Scientist: The target is a DUF2605 domain-containing protein from Cyanobacteriota, possibly just one domain of it.

Its sequence is MSRPHIPEPSLLKKVLEPLLEDFQYWFERSRTFLETETIEFLETHEQQDLLHRVIKAQQEVNSAKMMLEATGCQAGVDMSVLMPWHHLLTECWQISMRFRAQHSQALNVRE

The starting nanobody is QVQLQESGGGLVQPGGSLRLSCAASGTGANLNNMGWYRQAPGKERELVASILSGDLTNYAESVEGRFTISRDNVKNTLYLQMNSLKPEDTAMYYCRDERRGSWGQGTQVTVSS

The two are predicted to dock like this:
């Protein structure tokens, strides 16, 4: 026995919509990081390329979320699109973690 | 109001294992976008593992292959299984609800011979 007399929403909406919101959150956080820090272990063009890919992914995620909302969860997002977003986010996370580790060690040495 | 409480920390020998839990309390709590962070003495708090809706996960390079993040949405509990522990893993461990920006109080993990 679940909810009385309410049409059940699509399982796709219950899983996909929160996932798109999670991508929005993390890509925005990654974008802010890439826009405000100089990452010394990356060449300038490497950091610029990563930033451009994150901005493009943001636009794609935003468009996918708008389409999902507009179609009442009748339009899904294919795995061929989700996996590149996840790989990009993983790349951003690894770079951010490496950056923070280097800054934390430098601060400790200075006392 | 949703609150997070970590548990399962302790003193363990190198090579040992621990399983941390993060219980979310309160109605309406969900674990869609969660992270485990750690803070060693004198260092900044750092992300160790994260889990998104749909069970997509990410790990810091230093723990990949040794730690596993998971959740049980029925119990509203987030887990961190930590295997092959090293002295470098010694830290206070925190869970975080990324959307709400909420932190738990932390649980201490100490790895020493």
């Amino acid at each position: 026995m679940s909810r009385p007399h309410i049409p059940e929403p699509s399982l796709l909406k219950k899983v996909l919509e929160p996932l798109l919101e999670d991508f929005q959150y993390w890509f925005e956080r990654s974008r802010t990081f890439l826009e405000t820090e100089t990452i010394e272990f990356l060449e300038t063009h490497e950091q610029q390329d990563l930033l451009h890919r994150v901005i493009k992914a943001q636009q794609e995620v935003n468009s996918a979320k708008m389409m999902l909302e507009a179609t009442g969860c009748q339009a899904g997002v294919d795995m061929s699109v989700l996996m590149p977003w996840h790989h990009l986010l993983t790349e951003c996370w690894q770079i951010s973690m490496r950056f923070r580790a280097q800054h934390s060690q430098a601060l400790n040495v200075r006392e | 109001q949703v609150q997070l409480q970590e548990s399962g920390g302790g003193l363990v020998q190198p090579g040992g294992s621990l399983r941390l839990s993060c219980a979310a309390s309160g109605t309406g709590a969900n674990l869609n976008n969660m992270g485990w962070y750690r803070q060693a003495p004198g260092k900044e708090r750092e992300l160790v593992a994260s889990i998104l809706s749909g069970d997509l996960t990410n790990y810091a390079e230093s723990v990949e292959g040794r730690f596993t993040i998971s959740r049980d949405n029925v119990k509203n509990t987030l887990y961190l299984q930590m295997n092959s522990l090293k002295p470098e893993d010694t830290a206070m461990y925190y869970c975080r609800d990324e959307r709400r920006g909420s932190w738990g109080q932390g649980t201490q993990v100490t790895v020493s011979s």

Where does the nanobody sit?

Colleague: On a helical surface, where the target presents acidic Glu21 and Asp22, hydrophobic Leu19, Trp26 and Trp93, and polar His86 and Thr90. The structures, like every verdict on binding, come from computation rather than measurement. Numbering runs sequentially along each chain, with no antibody scheme.

Scientist: The first design changes the binder's asparagine 30 to serine in CDR1 and serine 53 to alanine in CDR2. What happens?

Colleague: Asn30 has no lasting contact, while Ser53 rests against the target's Pro18 and Leu19 and hydrogen-bonds to Asp22. The modelled interaction gets stronger, and this becomes the reference, the design that further mutations build on. Ala53 keeps the packing and a backbone bond to Asp22, so the hydroxyl seems dispensable, though the contacts don't explain the gain.

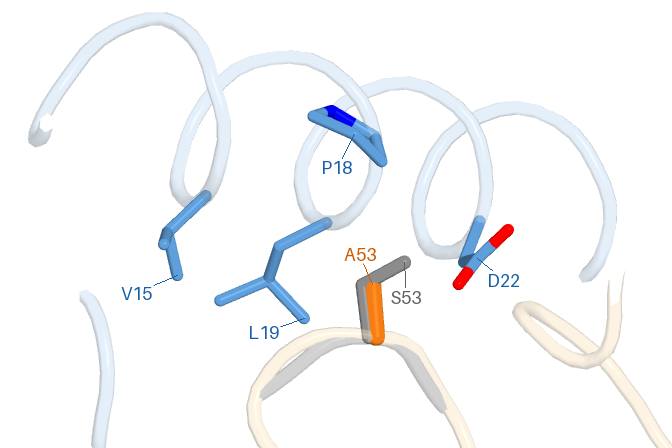
Serine 53 to alanine, with the old side chain gray, the new one orange, and target residues including Pro18, Leu19 and Asp22 blue. Dashes in these pictures mark polar contacts in a single prediction; the text counts only contacts that most of the models share.

Scientist: What about asparagine 32 to arginine with threonine 57 to isoleucine?

Colleague: Asn32 in CDR1 grazes the target's Pro18 and Asp22, and the backbone of Thr57 in CDR2 bonds to target His86. This design comes out ahead in the prediction and becomes the reference. The pose shifts, Ile57 has no stable contact, and Arg32 meets Pro18 and forms a salt bridge with Asp22. Charge pairing may help, but neither mutation is isolated.

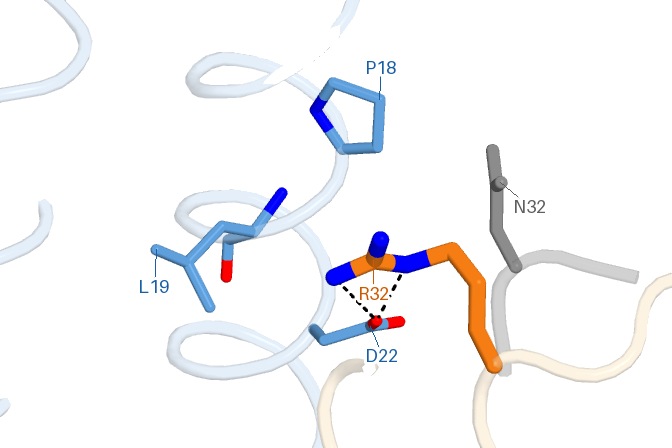
Asparagine 32 to arginine, beside target Pro18, Leu19 and Asp22.

Scientist: And leucine 52 to lysine with leucine 56 to asparagine, both in CDR2?

Colleague: Leu52 lies against the target's Trp26 and Trp93, and Leu56 against its His86, Leu89 and Thr90. The modelled interaction gets much weaker, with no reliable pose. Charged and polar groups probably suit this largely hydrophobic patch poorly.

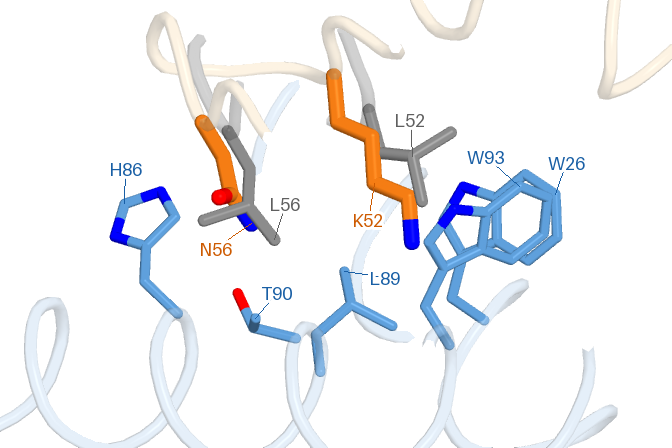
Leucine 52 to lysine and leucine 56 to asparagine, overlaid on the reference pose near target Trp26, His86 and Trp93.

Scientist: Asparagine 33 to leucine, plus arginine 99 to phenylalanine?

Colleague: Asn33 in CDR1 hydrogen-bonds to the target's Asp22 and Trp26. Arg99 in CDR3 pairs with that aspartate and leans on target Tyr25 and Trp26. The design falls far behind in the prediction and cannot be placed with confidence. Neither new side chain offers Asp22 a polar partner, a likely cost.

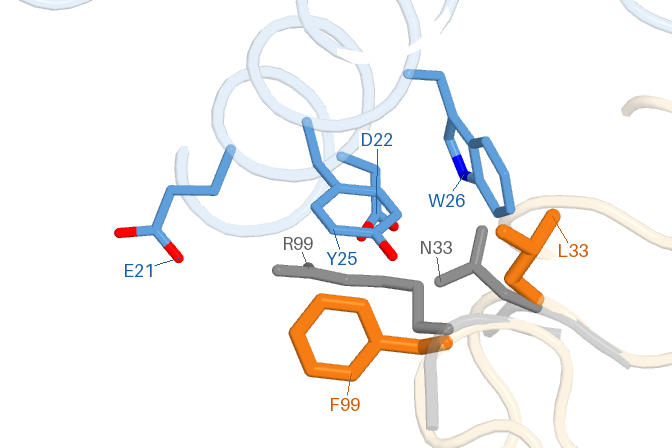
Asparagine 33 to leucine and arginine 99 to phenylalanine, overlaid on the reference pose near target Asp22, Tyr25 and Trp26.

Scientist: How does arginine 32 to leucine fare with leucine 52 to aspartate?

Colleague: Arg32 pairs with the target's Asp22, and Leu52 touches its Trp26 and Trp93. Predicted binding is far weaker, and the pose is uncertain. Removing a salt bridge while putting an acid against aromatic rings could account for it.

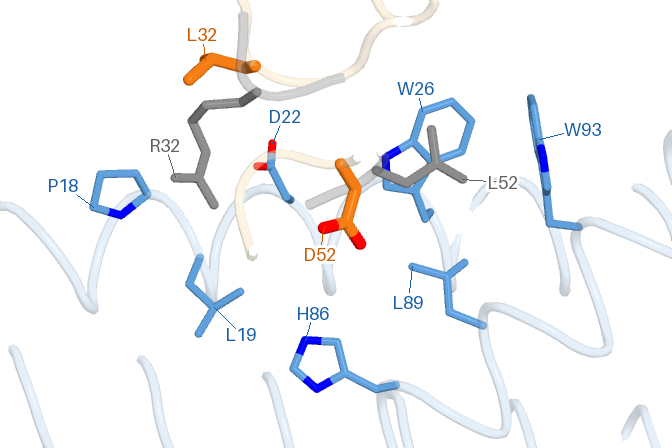
Arginine 32 to leucine and leucine 52 to aspartate, overlaid on the reference pose near target Asp22, Trp26 and Trp93.

Scientist: Arginine 32 to glycine, with glycine 54 to alanine?

Colleague: Gly54 in CDR2 only brushes target Asp22, the partner of Arg32. This one comes out far behind in the prediction, without a trustworthy pose. Glycine removes the charge and may loosen CDR1, though the alanine's share is unknown.

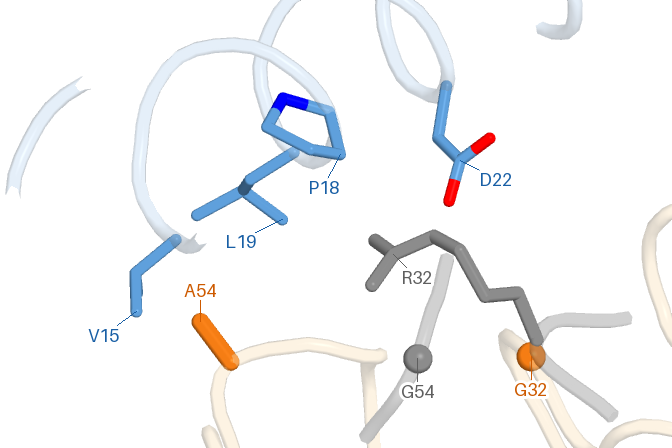
Arginine 32 to glycine and glycine 54 to alanine, near target Pro18, Leu19 and Asp22.

Scientist: What of arginine 32 to lysine and leucine 56 to glycine?

Colleague: Arg32 contacts the target's Pro18 and Asp22, while Leu56 covers its His86, Leu89 and Thr90. The modelled interaction weakens sharply, and no clear pose emerges. Lysine keeps the charge, so I suspect the lost leucine packing, although lysine's shorter reach could matter too.

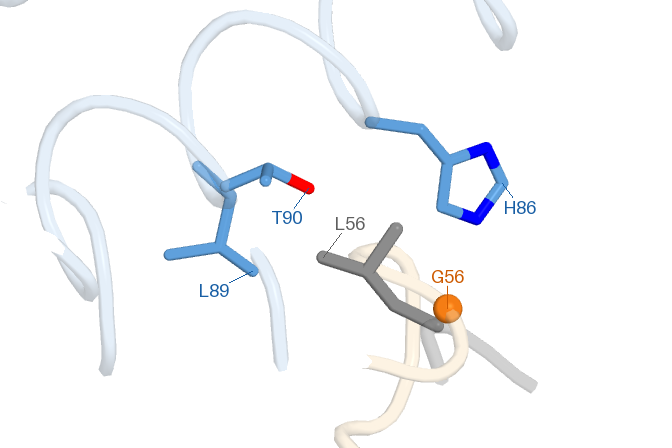
Leucine 56 to glycine, overlaid on the reference pose near target His86, Leu89 and Thr90.

Scientist: Serine 50 to aspartate, together with arginine 99 to lysine?

Colleague: Ser50 in CDR2 skims target Trp93, and Arg99 engages target Asp22, Tyr25 and Trp26. The prediction puts this far behind. Lys99 keeps the salt bridge and Tyr25 but loses Trp26, while Asp50 still hardly reaches Trp93. Arginine's flat end group may matter beyond its charge, or the acid may be costly to bury.

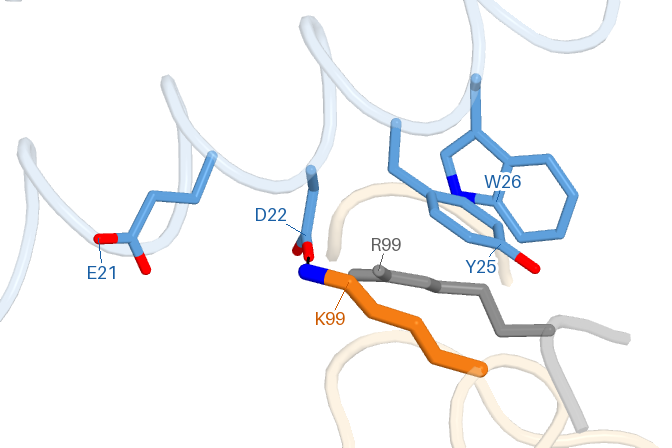
Arginine 99 to lysine, beside target Asp22, Tyr25 and Trp26.

Scientist: And leucine 56 to valine with arginine 96 to aspartate?

Colleague: Leu56 sits on the target's His86, Leu89 and Thr90, whereas Arg96 in CDR3 has no consistent partner. The modelled interaction is much weaker, leaving the pose unresolved. Valine may be too short, or the charge reversal may disturb CDR3.

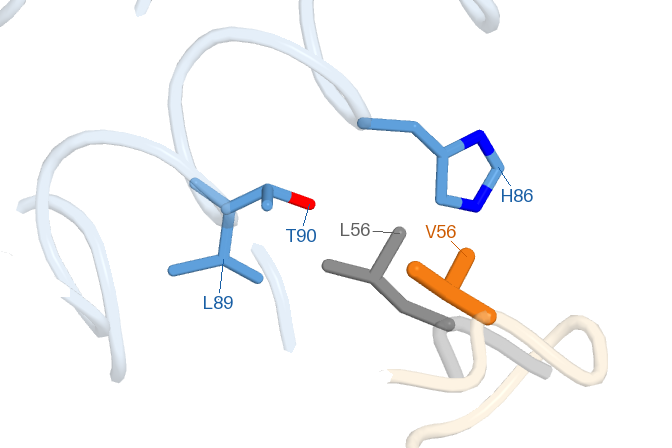
Leucine 56 to valine, overlaid on the reference pose near target His86, Leu89 and Thr90.

Scientist: Asparagine 33 to threonine, and leucine 52 to proline?

Colleague: Asn33 bonds to the target's Asp22 and Trp26, and Leu52 contacts its Trp26 and Trp93. Predicted binding drops steeply, with no dependable placement. Proline may distort CDR2, and threonine may miss asparagine's hydrogen bonds.

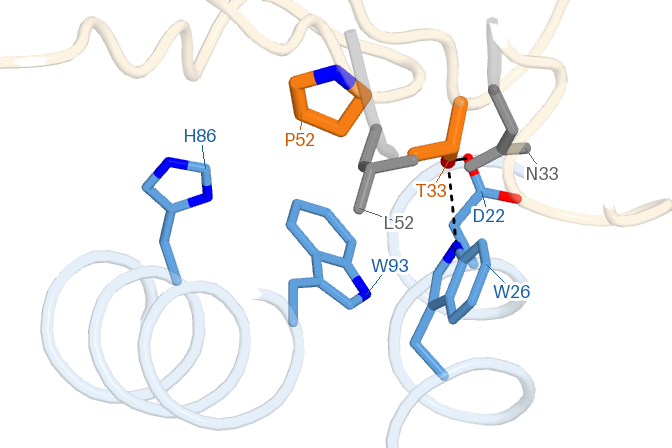
Asparagine 33 to threonine and leucine 52 to proline, near target Asp22, Trp26 and Trp93.

Scientist: What about aspartate 55 to glutamine with leucine 56 to histidine?

Colleague: Asp55 in CDR2 hydrogen-bonds to target His86, which Leu56 also touches. The design comes out behind in the prediction. Gln55 merely rests against His86. His56 bonds to target His86 and Thr90 and reaches Trp93, but gives up Leu89. The new hydrogen bonds apparently don't repay what is lost.

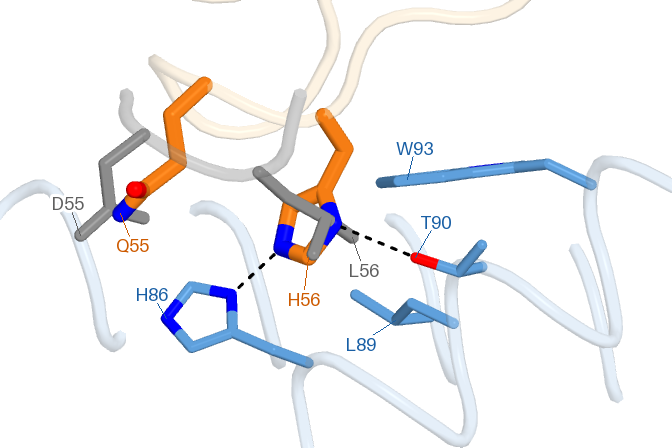
Aspartate 55 to glutamine and leucine 56 to histidine, near target His86, Leu89, Thr90 and Trp93.

Scientist: Glycine 28 to valine, with arginine 32 to asparagine?

Colleague: Gly28 in CDR1 has no regular contact, and Arg32 holds target Pro18 and Asp22. The modelled interaction gets stronger, making this the reference. Val28 gains no lasting partner, and Asn32 scarcely meets Asp22. However, the pose shifts, so framework Glu44 forms a salt bridge with target Arg98, and framework Arg45 meets target Met97. That rearrangement may be the benefit, and Arg32 is evidently not indispensable.

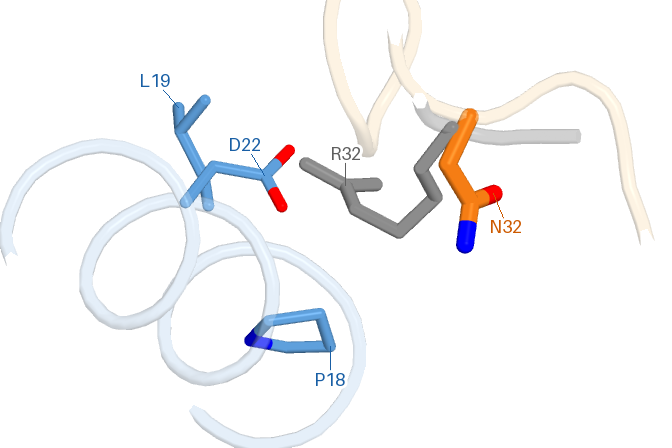
Arginine 32 to asparagine, beside target Pro18, Leu19 and Asp22.

Scientist: How about asparagine 33 to threonine and asparagine 58 to threonine?

Colleague: Asn33 still bonds to the target's Asp22 and Trp26, while Asn58 in CDR2 touches its His86 and bonds to Thr90. The modelled interaction gets weaker. Thr33 lies against target Trp93, and Thr58 against target His86 and His87. The missing hydrogen bonds are a plausible cause.

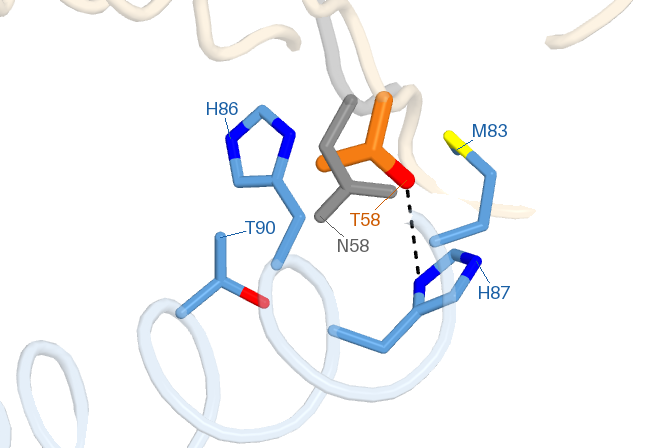
Asparagine 58 to threonine, near target His86, His87 and Thr90.

Scientist: And glycine 54 to phenylalanine, again with asparagine 58 to threonine?

Colleague: Gly54 now grazes target Val15, and Asn58 has its bond to target Thr90. This design trails the reference in the prediction. Phe54 meets target Val15 and Leu19, and Thr58 bonds to target His86. As in the previous design, binder Leu52 loses target Trp93 and binder Ala53 loses its backbone bond to Asp22, which casts suspicion on the shared Thr58.

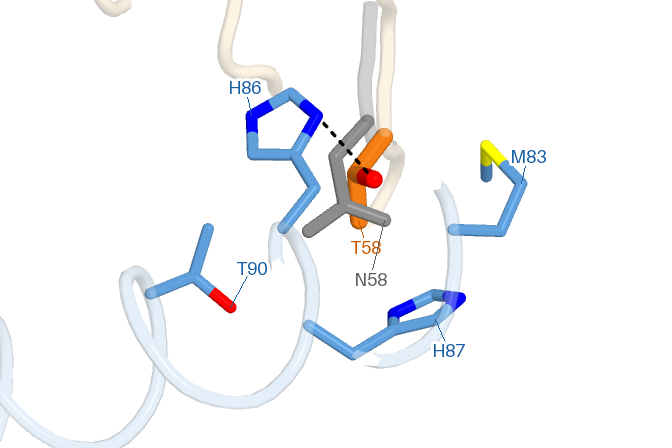
Asparagine 58 to threonine, with target Met83, His86, His87 and Thr90.

Scientist: Leucine 52 to isoleucine, plus arginine 99 to glycine?

Colleague: Leu52 now nestles among the target's Leu19, Phe23, His86 and Trp93, and Arg99 spans its Asp22, Tyr25 and Trp26. The modelled interaction becomes far weaker, with no convincing pose. Losing the arginine side chain probably hurts, and isoleucine's branching may also fit badly.

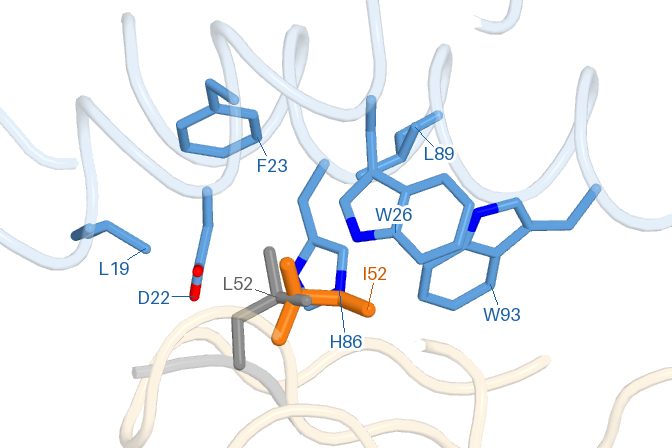
Leucine 52 to isoleucine, overlaid on the reference pose near target Leu19, Phe23, His86 and Trp93.

Scientist: Glycine 54 to alanine, with arginine 99 to leucine?

Colleague: Gly54 has only its light touch on target Val15, while Arg99 supplies its salt bridge and aromatic packing. The design lands far behind in the prediction, its placement uncertain. Leucine cannot pair with target Asp22, which seems the likelier problem.

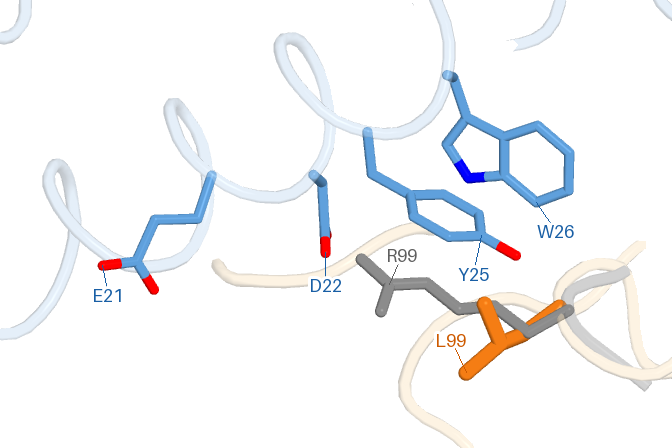
Arginine 99 to leucine, overlaid on the reference pose near target Asp22, Tyr25 and Trp26.

Scientist: And asparagine 32 to arginine with glycine 54 to alanine?

Colleague: Asn32 just brushes the target's Asp22, and Gly54 its Val15. The modelled interaction gets stronger, and both mutations are kept. Arg32 forms salt bridges with target Glu21 and Asp22 and bonds to the backbone of Pro18, while Ala54 touches target Leu19. Either could contribute, and the earlier setbacks involving Ala54 now look more attributable to the accompanying mutations.

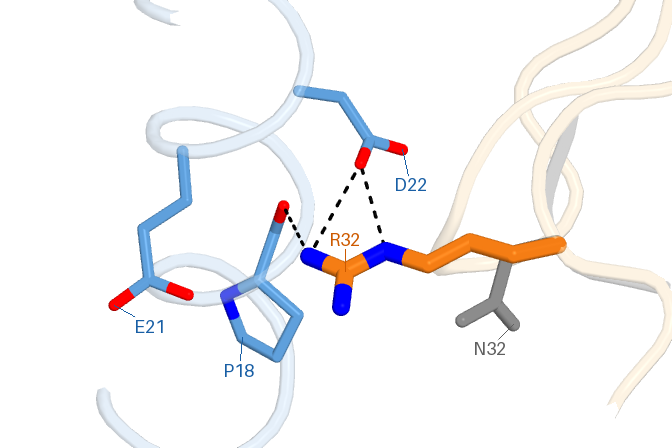
Asparagine 32 to arginine, beside target Pro18, Glu21 and Asp22.

Scientist: Which design is best overall?

Colleague: That one, which is far ahead of the start in the prediction and has a confidently modelled interface. It carries Val28, Ser30, Arg32, Ala53, Ala54 and Ile57.

Its sequence is QVQLQESGGGLVQPGGSLRLSCAASGTVASLRNMGWYRQAPGKERELVASILAADLINYAESVEGRFTISRDNVKNTLYLQMNSLKPEDTAMYYCRDERRGSWGQGTQVTVSS

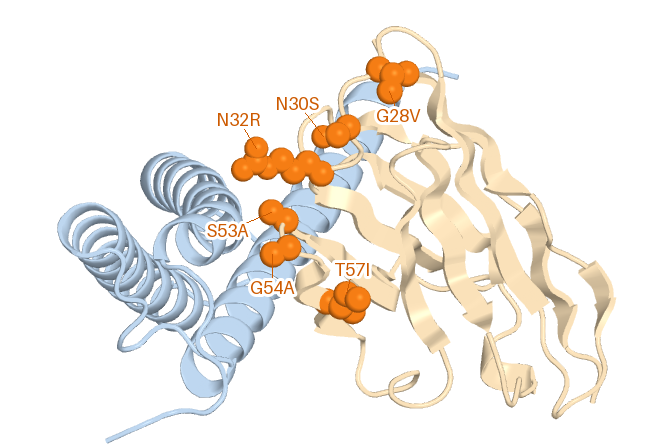
The whole final complex, with the target pale blue, the binder pale orange and side chains that differ from the start as orange spheres.

Scientist: So what does this target want from a binder?

Colleague: The mutations come in pairs, so individual preferences are inferences. Around the target's Glu21 and Asp22, the predictions favor positive charges and hydrogen-bond donors: binder Arg99, which also lies against target Tyr25 and Trp26, binder Asn33 and, depending on the pose, binder Arg32.

In CDR2, they favor leucines at 52 and 56 against the target's Leu19, Phe23 and His86, small alanines at 53 and 54 beside its Leu19, and asparagine at 58 to bond with its His87 and Thr90. They argue against charge or proline at binder position 52, shorter or polar side chains at 56, threonine at 33 or 58, and giving up Arg99.